The surface covered by this binder was a patchwork of helix, strand and loop, with oily side chains lying among polar and charged ones. It belonged to a bacterial thioesterase domain-containing protein, and the binder was a nanobody. All the structures and binding outcomes described here came from computation, and none was measured.

The target sequence, possibly just one domain of the protein: MPTIRVDEGYAEVVIAVRHDFLHAAGAVHGAVYFKALDDAAFFAVNSLVNDVFVLTVSFNIYLTRPISGGEMKATGQVVHRSQRLFIAQSRLLDSDGREIAWGSGTYMRSAIPLSPEVGYE

The starting nanobody: EVQLVESGGGLVQAGGSLGLSCSASGLDFNVNYMGWYRQAPGKQREFVARIRHSGGAKYADTVKGRFTISRDNAKNTVYLQMNSLKPEDTAVYYCSSLDPRGGEYWGQGTLVTVSS

Residues were numbered sequentially along each chain, with no antibody numbering scheme. Each candidate carried one replacement and was compared with the parent sequence, meaning the best design up to that point. The starting nanobody could not be placed on the target with confidence.

## Candidate 1: Leu98→Val

Leu98, in the binder's CDR3, had no contacts that could be assigned. Shortening it to valine left predicted affinity about the same. The placement remained uncertain, so the result said little about the position, and leucine stayed.

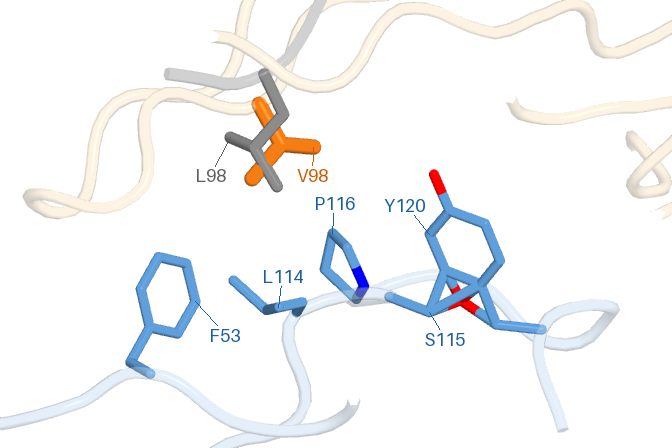
Leu98→Val with target Phe53, Leu114, Ser115, Pro116 and Tyr120, showing the old side chain in gray, the new one in orange and the target's residues in blue. Dashes in these pictures mark polar contacts in a single prediction; the discussion ignores those that don't recur across predictions.

## Candidate 2: Gly26→Asp

This replacement put a negative charge in the binder's CDR1, where Gly26 had no known partner. The predicted effect was neutral. No dependable binding arrangement emerged, and glycine was retained.

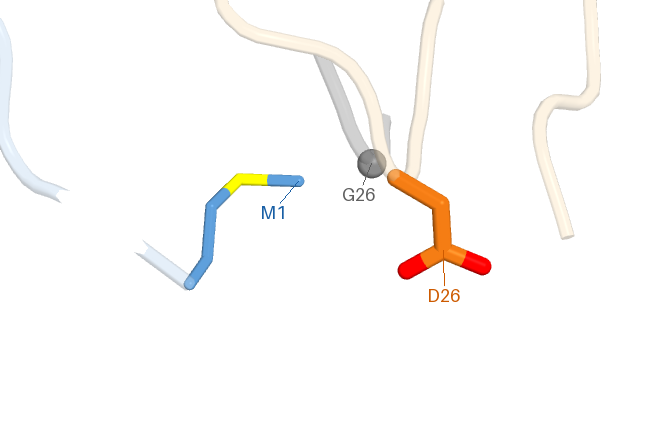
Gly26→Asp with target Met1.

## Candidate 3: Arg101→Val

Arg101 of the binder's CDR3, its contacts likewise unknown, gave way to a small, branched hydrocarbon. Predicted affinity fell, and arginine was kept. Neither version could be reliably placed, though the loss of either length or positive charge was a possible cause.

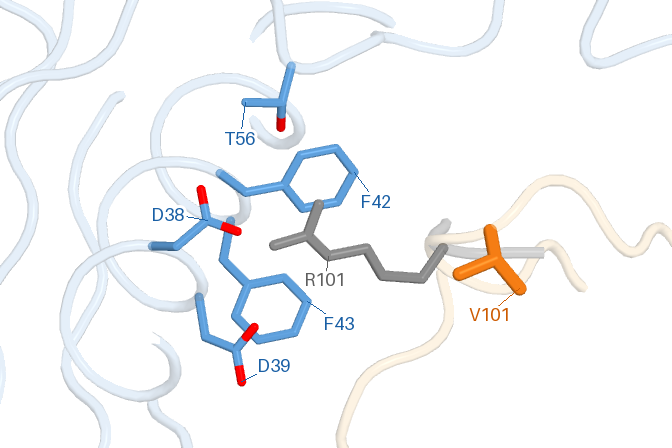
Arg101→Val with target Asp38, Asp39, Phe42, Phe43 and Thr56.

## Candidate 4: Arg101→Gln

The same arginine, still without assigned partners, became glutamine, which is fairly long and polar but uncharged. This was computed to be unfavorable and was dropped. The placement was again unresolved. Two quite different neutral residues had now fallen short, which suggested that the charge mattered, plausibly because this target surface included the acidic Asp38 and Asp39.

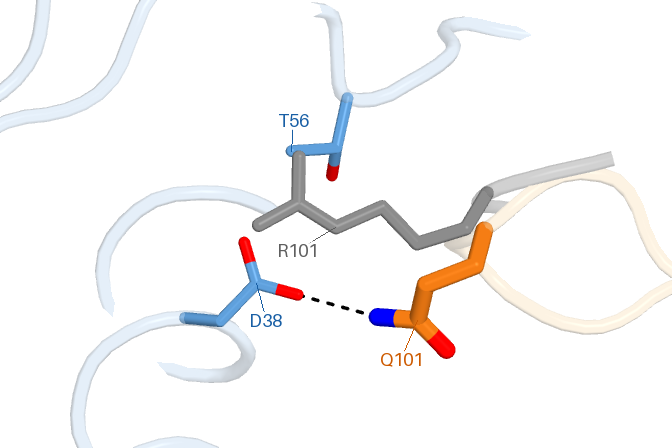
Arg101→Gln with target Asp38 and Thr56, the old binder superimposed on the new pose.

## Candidate 5: Asn30→His

In the binder's CDR1, Asn30 had no established contacts, and histidine swapped its amide for a polar ring. Predicted affinity held level. The complex was no better defined, and the parent sequence stood.

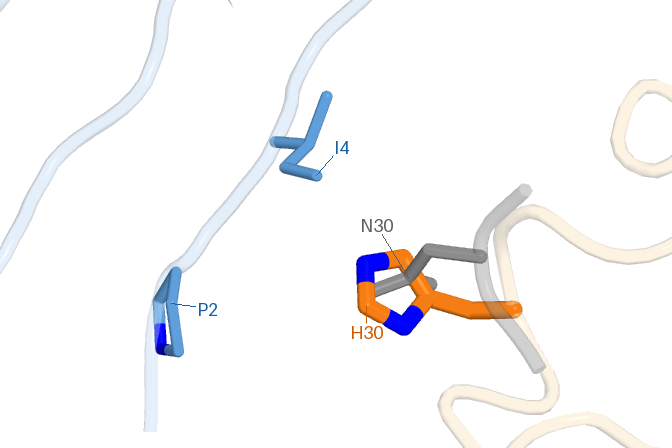
Asn30→His with target Pro2 and Ile4, the old binder superimposed on the new pose.

## Candidate 6: Asn30→Gln

Glutamine extended the amide of the same unplaced binder residue by one carbon. The replacement was computed to be neutral, and asparagine remained. With the orientation still in doubt, these ties could not show whether the position was tolerant or simply disengaged.

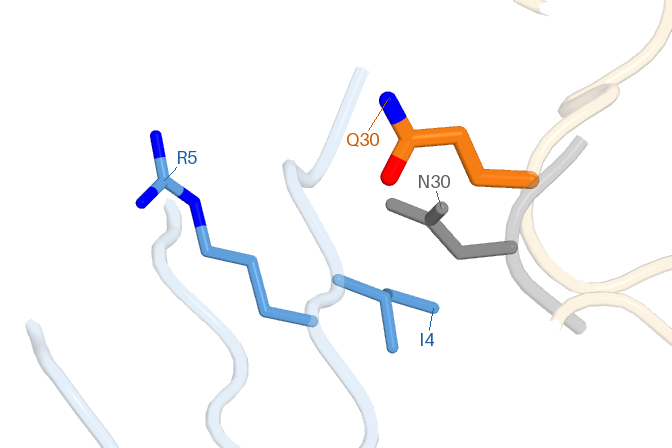
Asn30→Gln with target Ile4 and Arg5.

## Candidate 7: Asp99→His

Back in the binder's CDR3, Asp99, for which no contacts could be read, was exchanged for a largely neutral ring. Predicted affinity rose, and this candidate became the parent sequence.

The nanobody now took up an interpretable position, with His99 grazing the target's Phe43 and Phe53. Burying a carboxylate beside hydrophobic rings is costly, so histidine probably suited the setting better. Its contacts were light, however, and may not have been the whole explanation.

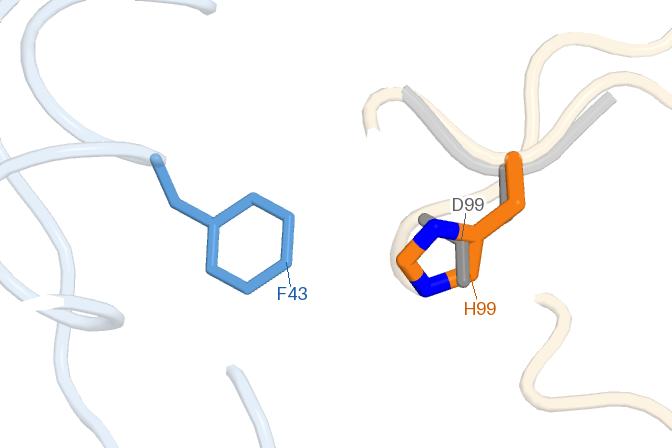
Asp99→His with target Phe43.

## Candidate 8: His99→Phe

The binder's His99, in light contact with target Phe43 and Phe53, was replaced by a purely hydrophobic ring. The predicted effect was negative, and histidine stayed.

The well-defined placement was lost. Aromatic neighbors were apparently no guarantee that another phenylalanine would fit. Histidine's smaller size or its polar nitrogens may have mattered, but the contacts did not say which.

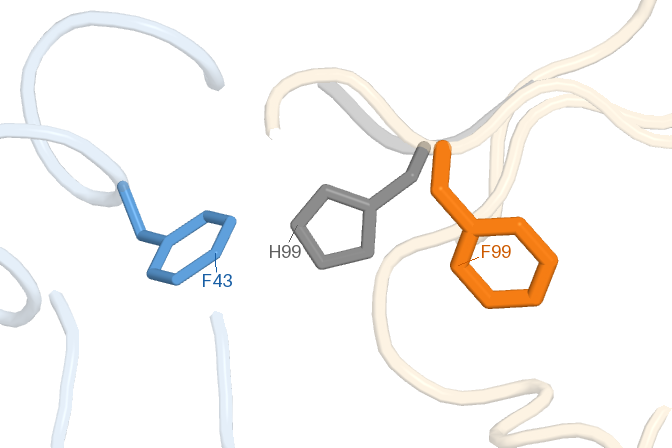
His99→Phe with target Phe43.

## Candidate 9: Pro100→Leu

Next door in CDR3, the binder's Pro100 rested against target Phe42, Phe43 and Asn46. With leucine there, predicted affinity fell, so proline was retained.

This candidate could not be docked with any assurance. Proline offers a compact surface to aromatic rings and also restrains the backbone. Leucine preserved the hydrophobic character but probably sacrificed the fit, the loop shape or both.

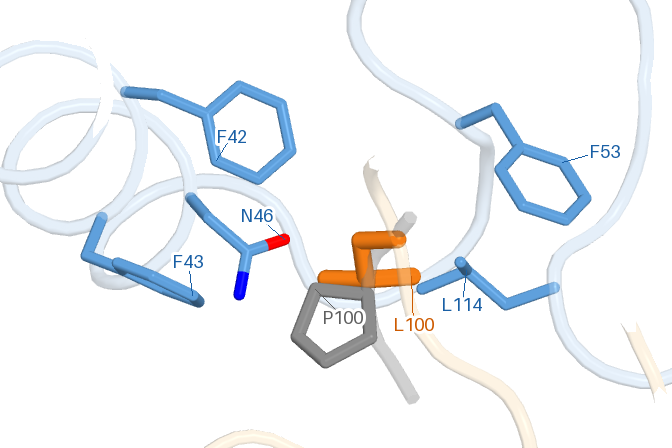
Pro100→Leu with target Phe42, Phe43, Asn46, Phe53 and Leu114.

## Candidate 10: Asp28→Asn

Asp28, in the binder's CDR1, only brushed target Ile4. Asparagine kept its shape while removing its charge. The replacement was computed to be favorable and joined His99 in the parent sequence.

Asn28 settled against both Met1 and Ile4 of the target, probably because a neutral amide sheds water more readily beside hydrophobic groups. The gain came despite the loss of hydrogen bonds elsewhere, from binder Tyr33 to target Asn46 and from binder Arg50 to the backbone of target Asn50.

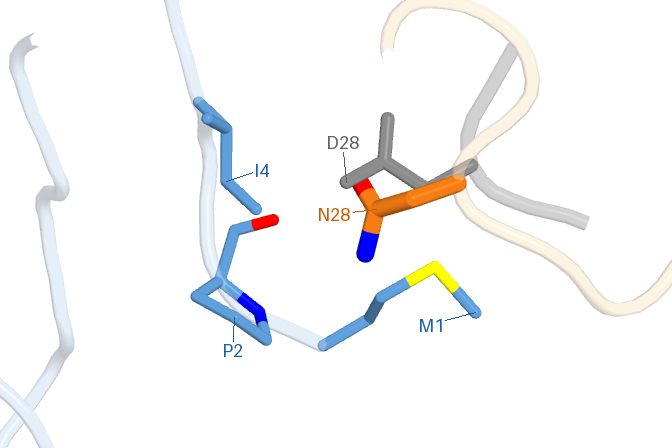
Asp28→Asn with target Met1, Pro2 and Ile4.

## Candidate 11: Gly102→Tyr

Gly102 of the binder's CDR3 made glancing contact with target Phe53, and tyrosine introduced a large side chain there. Predicted affinity went down, and glycine stayed.

Tyr102 formed a hydrogen bond to target Lys35, while binder Arg101 gained one to target Thr56. These new bonds did not explain the decline. Perhaps the loop needed glycine's flexibility or its lack of bulk.

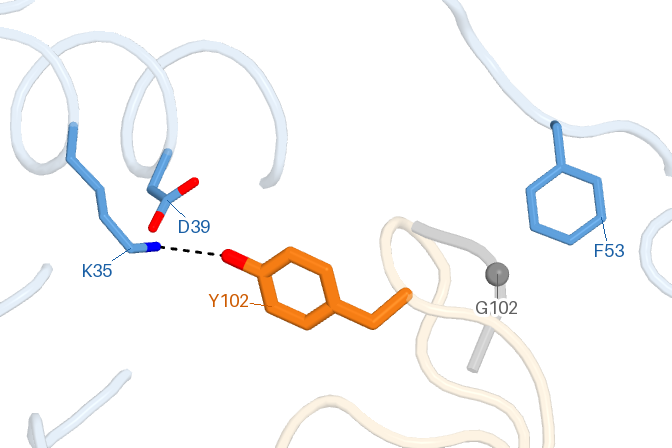
Gly102→Tyr with target Lys35, Asp39 and Phe53.

## Candidate 12: Tyr33→Lys

The binder's Tyr33, in CDR1, lay against target Leu114. Its ring was exchanged for a flexible, positively charged chain. The predicted effect was strongly negative, and the replacement was discarded.

No reliable arrangement of the complex survived. Lysine removed a broad packing surface and brought a charge toward a hydrophobic partner, either of which could have contributed. The size of the drop suggested that Tyr33 was an anchor.

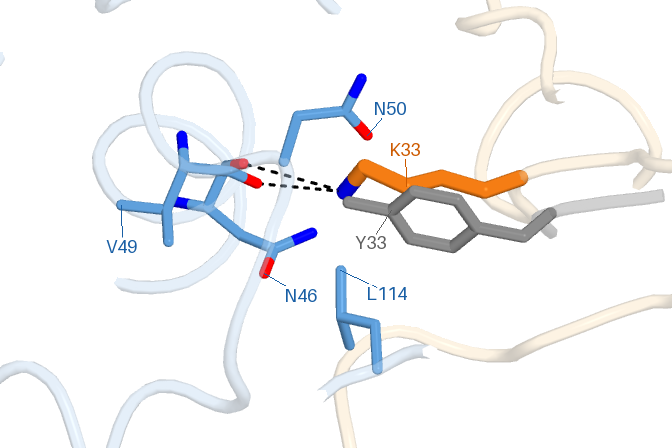
Tyr33→Lys with target Asn46, Val49, Asn50 and Leu114.

## Candidate 13: Gly102→Met

Binder Gly102, at the fringe of target Phe53, was now replaced by flexible, hydrophobic methionine. This was computed to be unfavorable, leaving the parent sequence unchanged.

Met102 found no lasting partner, although binder Arg50 gained a hydrogen bond to target Ser115 and binder Arg101 again gained one to target Thr56. Both larger residues had thus altered the contacts of neighboring Arg101 and fared worse, consistent with a loop shaped best by glycine.

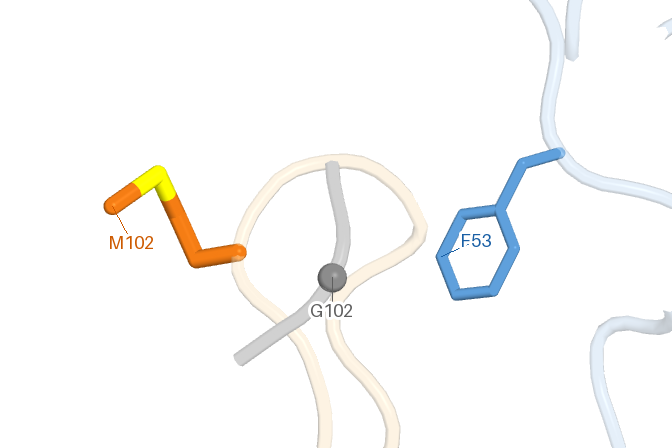
Gly102→Met with target Phe53.

## Candidate 14: His53→Asn

In the binder's CDR2, His53 just reached target Val6. Putting the smaller asparagine there made no appreciable difference to predicted affinity, and histidine was kept.

Asn53 skimmed target Asn46 instead, and binder Trp106 came to rest on target Val118. One marginal contact at this position had been traded for another, which probably accounted for the tie.

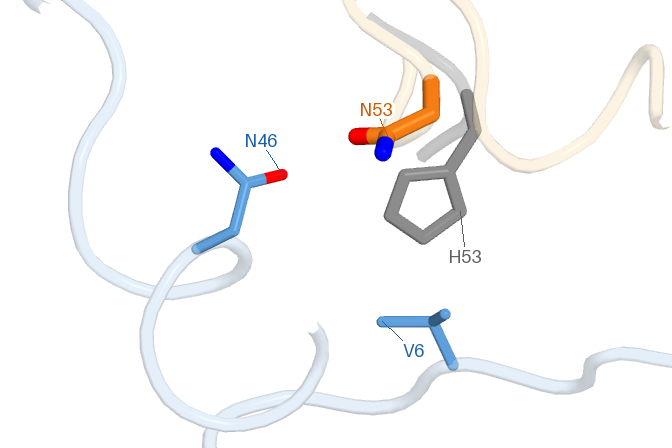
His53→Asn with target Val6 and Asn46.

## Candidate 15: His53→Trp

The same binder histidine, with its slight hold on target Val6, was enlarged to tryptophan. The predicted effect was positive, and Trp53 was carried forward alongside Asn28 and His99.

The indole spread across target Val6, Asp7, Glu8 and Ser47. It seemed to cover a surface that histidine and asparagine were too small to reach fully. That patch was largely polar, but even polar residues have carbon atoms against which a flat ring can pack.

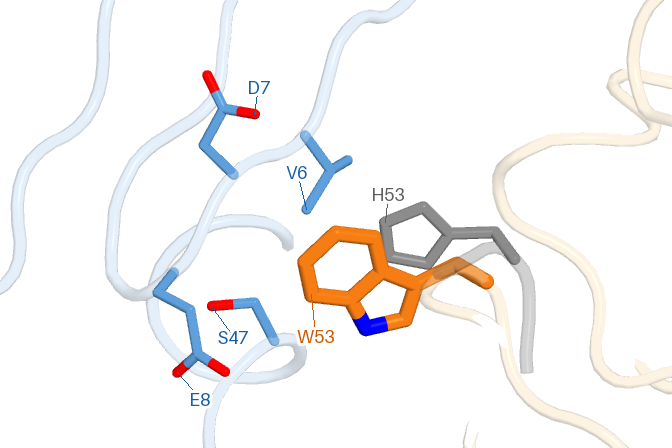
His53→Trp with target Val6, Asp7, Glu8 and Ser47.

## Candidate 16: Gly56→Ser

Gly56, also in the binder's CDR2, had no persistent contact with the target. When it became serine, predicted affinity was essentially unchanged. Ser56 did not engage the target either, presumably because it lay outside the interface, and glycine remained.

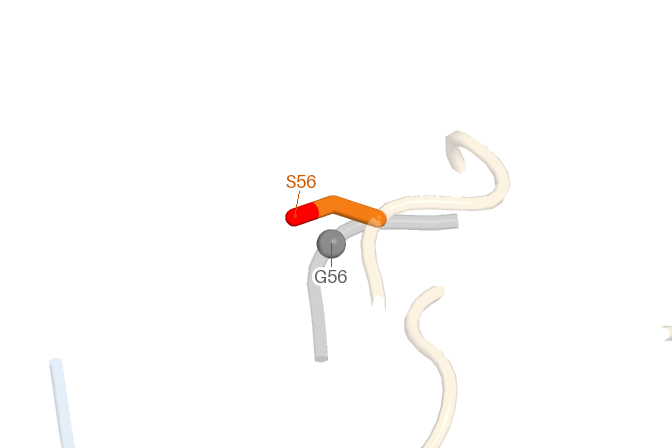
Gly56→Ser, with no target residue near enough to be drawn.

## Candidate 17: Arg52→Asn

The binder's Arg52, in CDR2, donated a hydrogen bond to the backbone of target Ser47 and leaned on target Asn50. Asparagine made the position shorter and neutral. Predicted affinity rose, and the replacement was adopted.

Asn52 itself kept only a faint contact with target Asn50. However, binder Trp53 now formed a hydrogen bond to the Ser47 backbone, and binder Arg50 packed against target Leu114. Removing a long, charged side chain may have let these neighbors seat more closely. The improvement came even though binder Arg101 moved near the like charge of target Lys35.

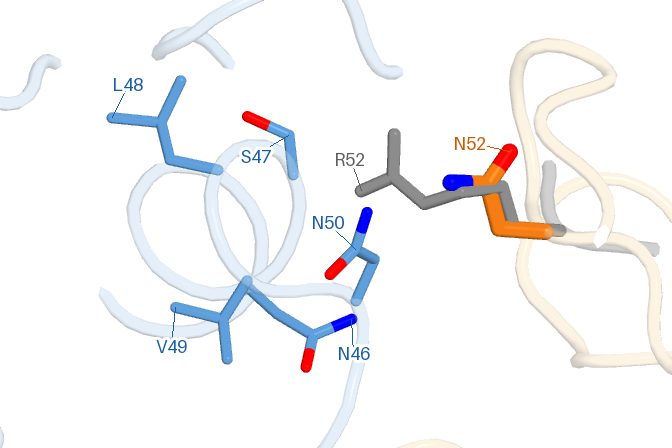
Arg52→Asn with target Asn46, Ser47, Leu48, Val49 and Asn50.

## The resulting design

The best design overall carried Asp28→Asn + Arg52→Asn + His53→Trp + Asp99→His. Its predicted binding was far better than that of the starting nanobody, although the modelled interface was only moderately certain.

Its sequence: EVQLVESGGGLVQAGGSLGLSCSASGLNFNVNYMGWYRQAPGKQREFVARINWSGGAKYADTVKGRFTISRDNAKNTVYLQMNSLKPEDTAVYYCSSLHPRGGEYWGQGTLVTVSS

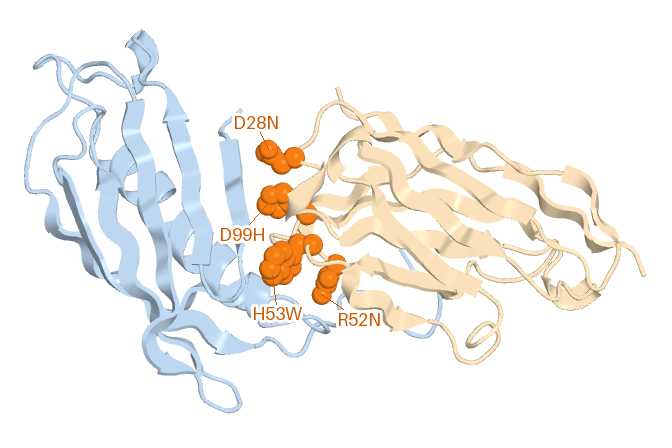
The whole final complex, with the target in pale blue, the binder in pale orange and the side chains that differ from the start as orange spheres.

## What this target wanted

In CDR3, the predictions favored compact residues against the target's phenylalanines: His99 on Phe43, and Pro100 on Phe42, Phe43 and Asn46. Binder Leu98 bridged target Phe53 and Leu114, though it was varied only while the placement was uncertain. They also favored arginine at binder position 101, which in the final model lay on target Phe42 and formed salt bridges with Asp38 and Asp39, despite the nearby Lys35.

In CDR1, the predictions favored a neutral amide at position 28, against target Met1 and Ile4, and tyrosine at position 33. In the final model, Tyr33 packed against target Leu114 and hydrogen-bonded to Asn46 and the backbone of Val49. Binder Asn30 bonded to the backbone of target Ile4, while binder Val31 lay between Ile4 and Phe43.

In CDR2, they favored a broad aromatic ring at position 53, covering target Val6 through Glu8 and Ser47, with a short, neutral residue beside it at position 52. Binder Arg50 contacted target Asn50, Leu114 and Ser115, and the framework's Gln44 and Phe47 met target Tyr120 and Ser115, respectively, but these binder positions were never varied.

The predictions argued against aspartate at binder positions 28 and 99 and lysine at 33, all charges near hydrophobic target residues. They also disfavored losing the charge at 101 and adding bulk at 99, 100 or 102. Overall, they favored side chains that fitted their local surface, and extra hydrogen bonds alone were no guide to predicted affinity.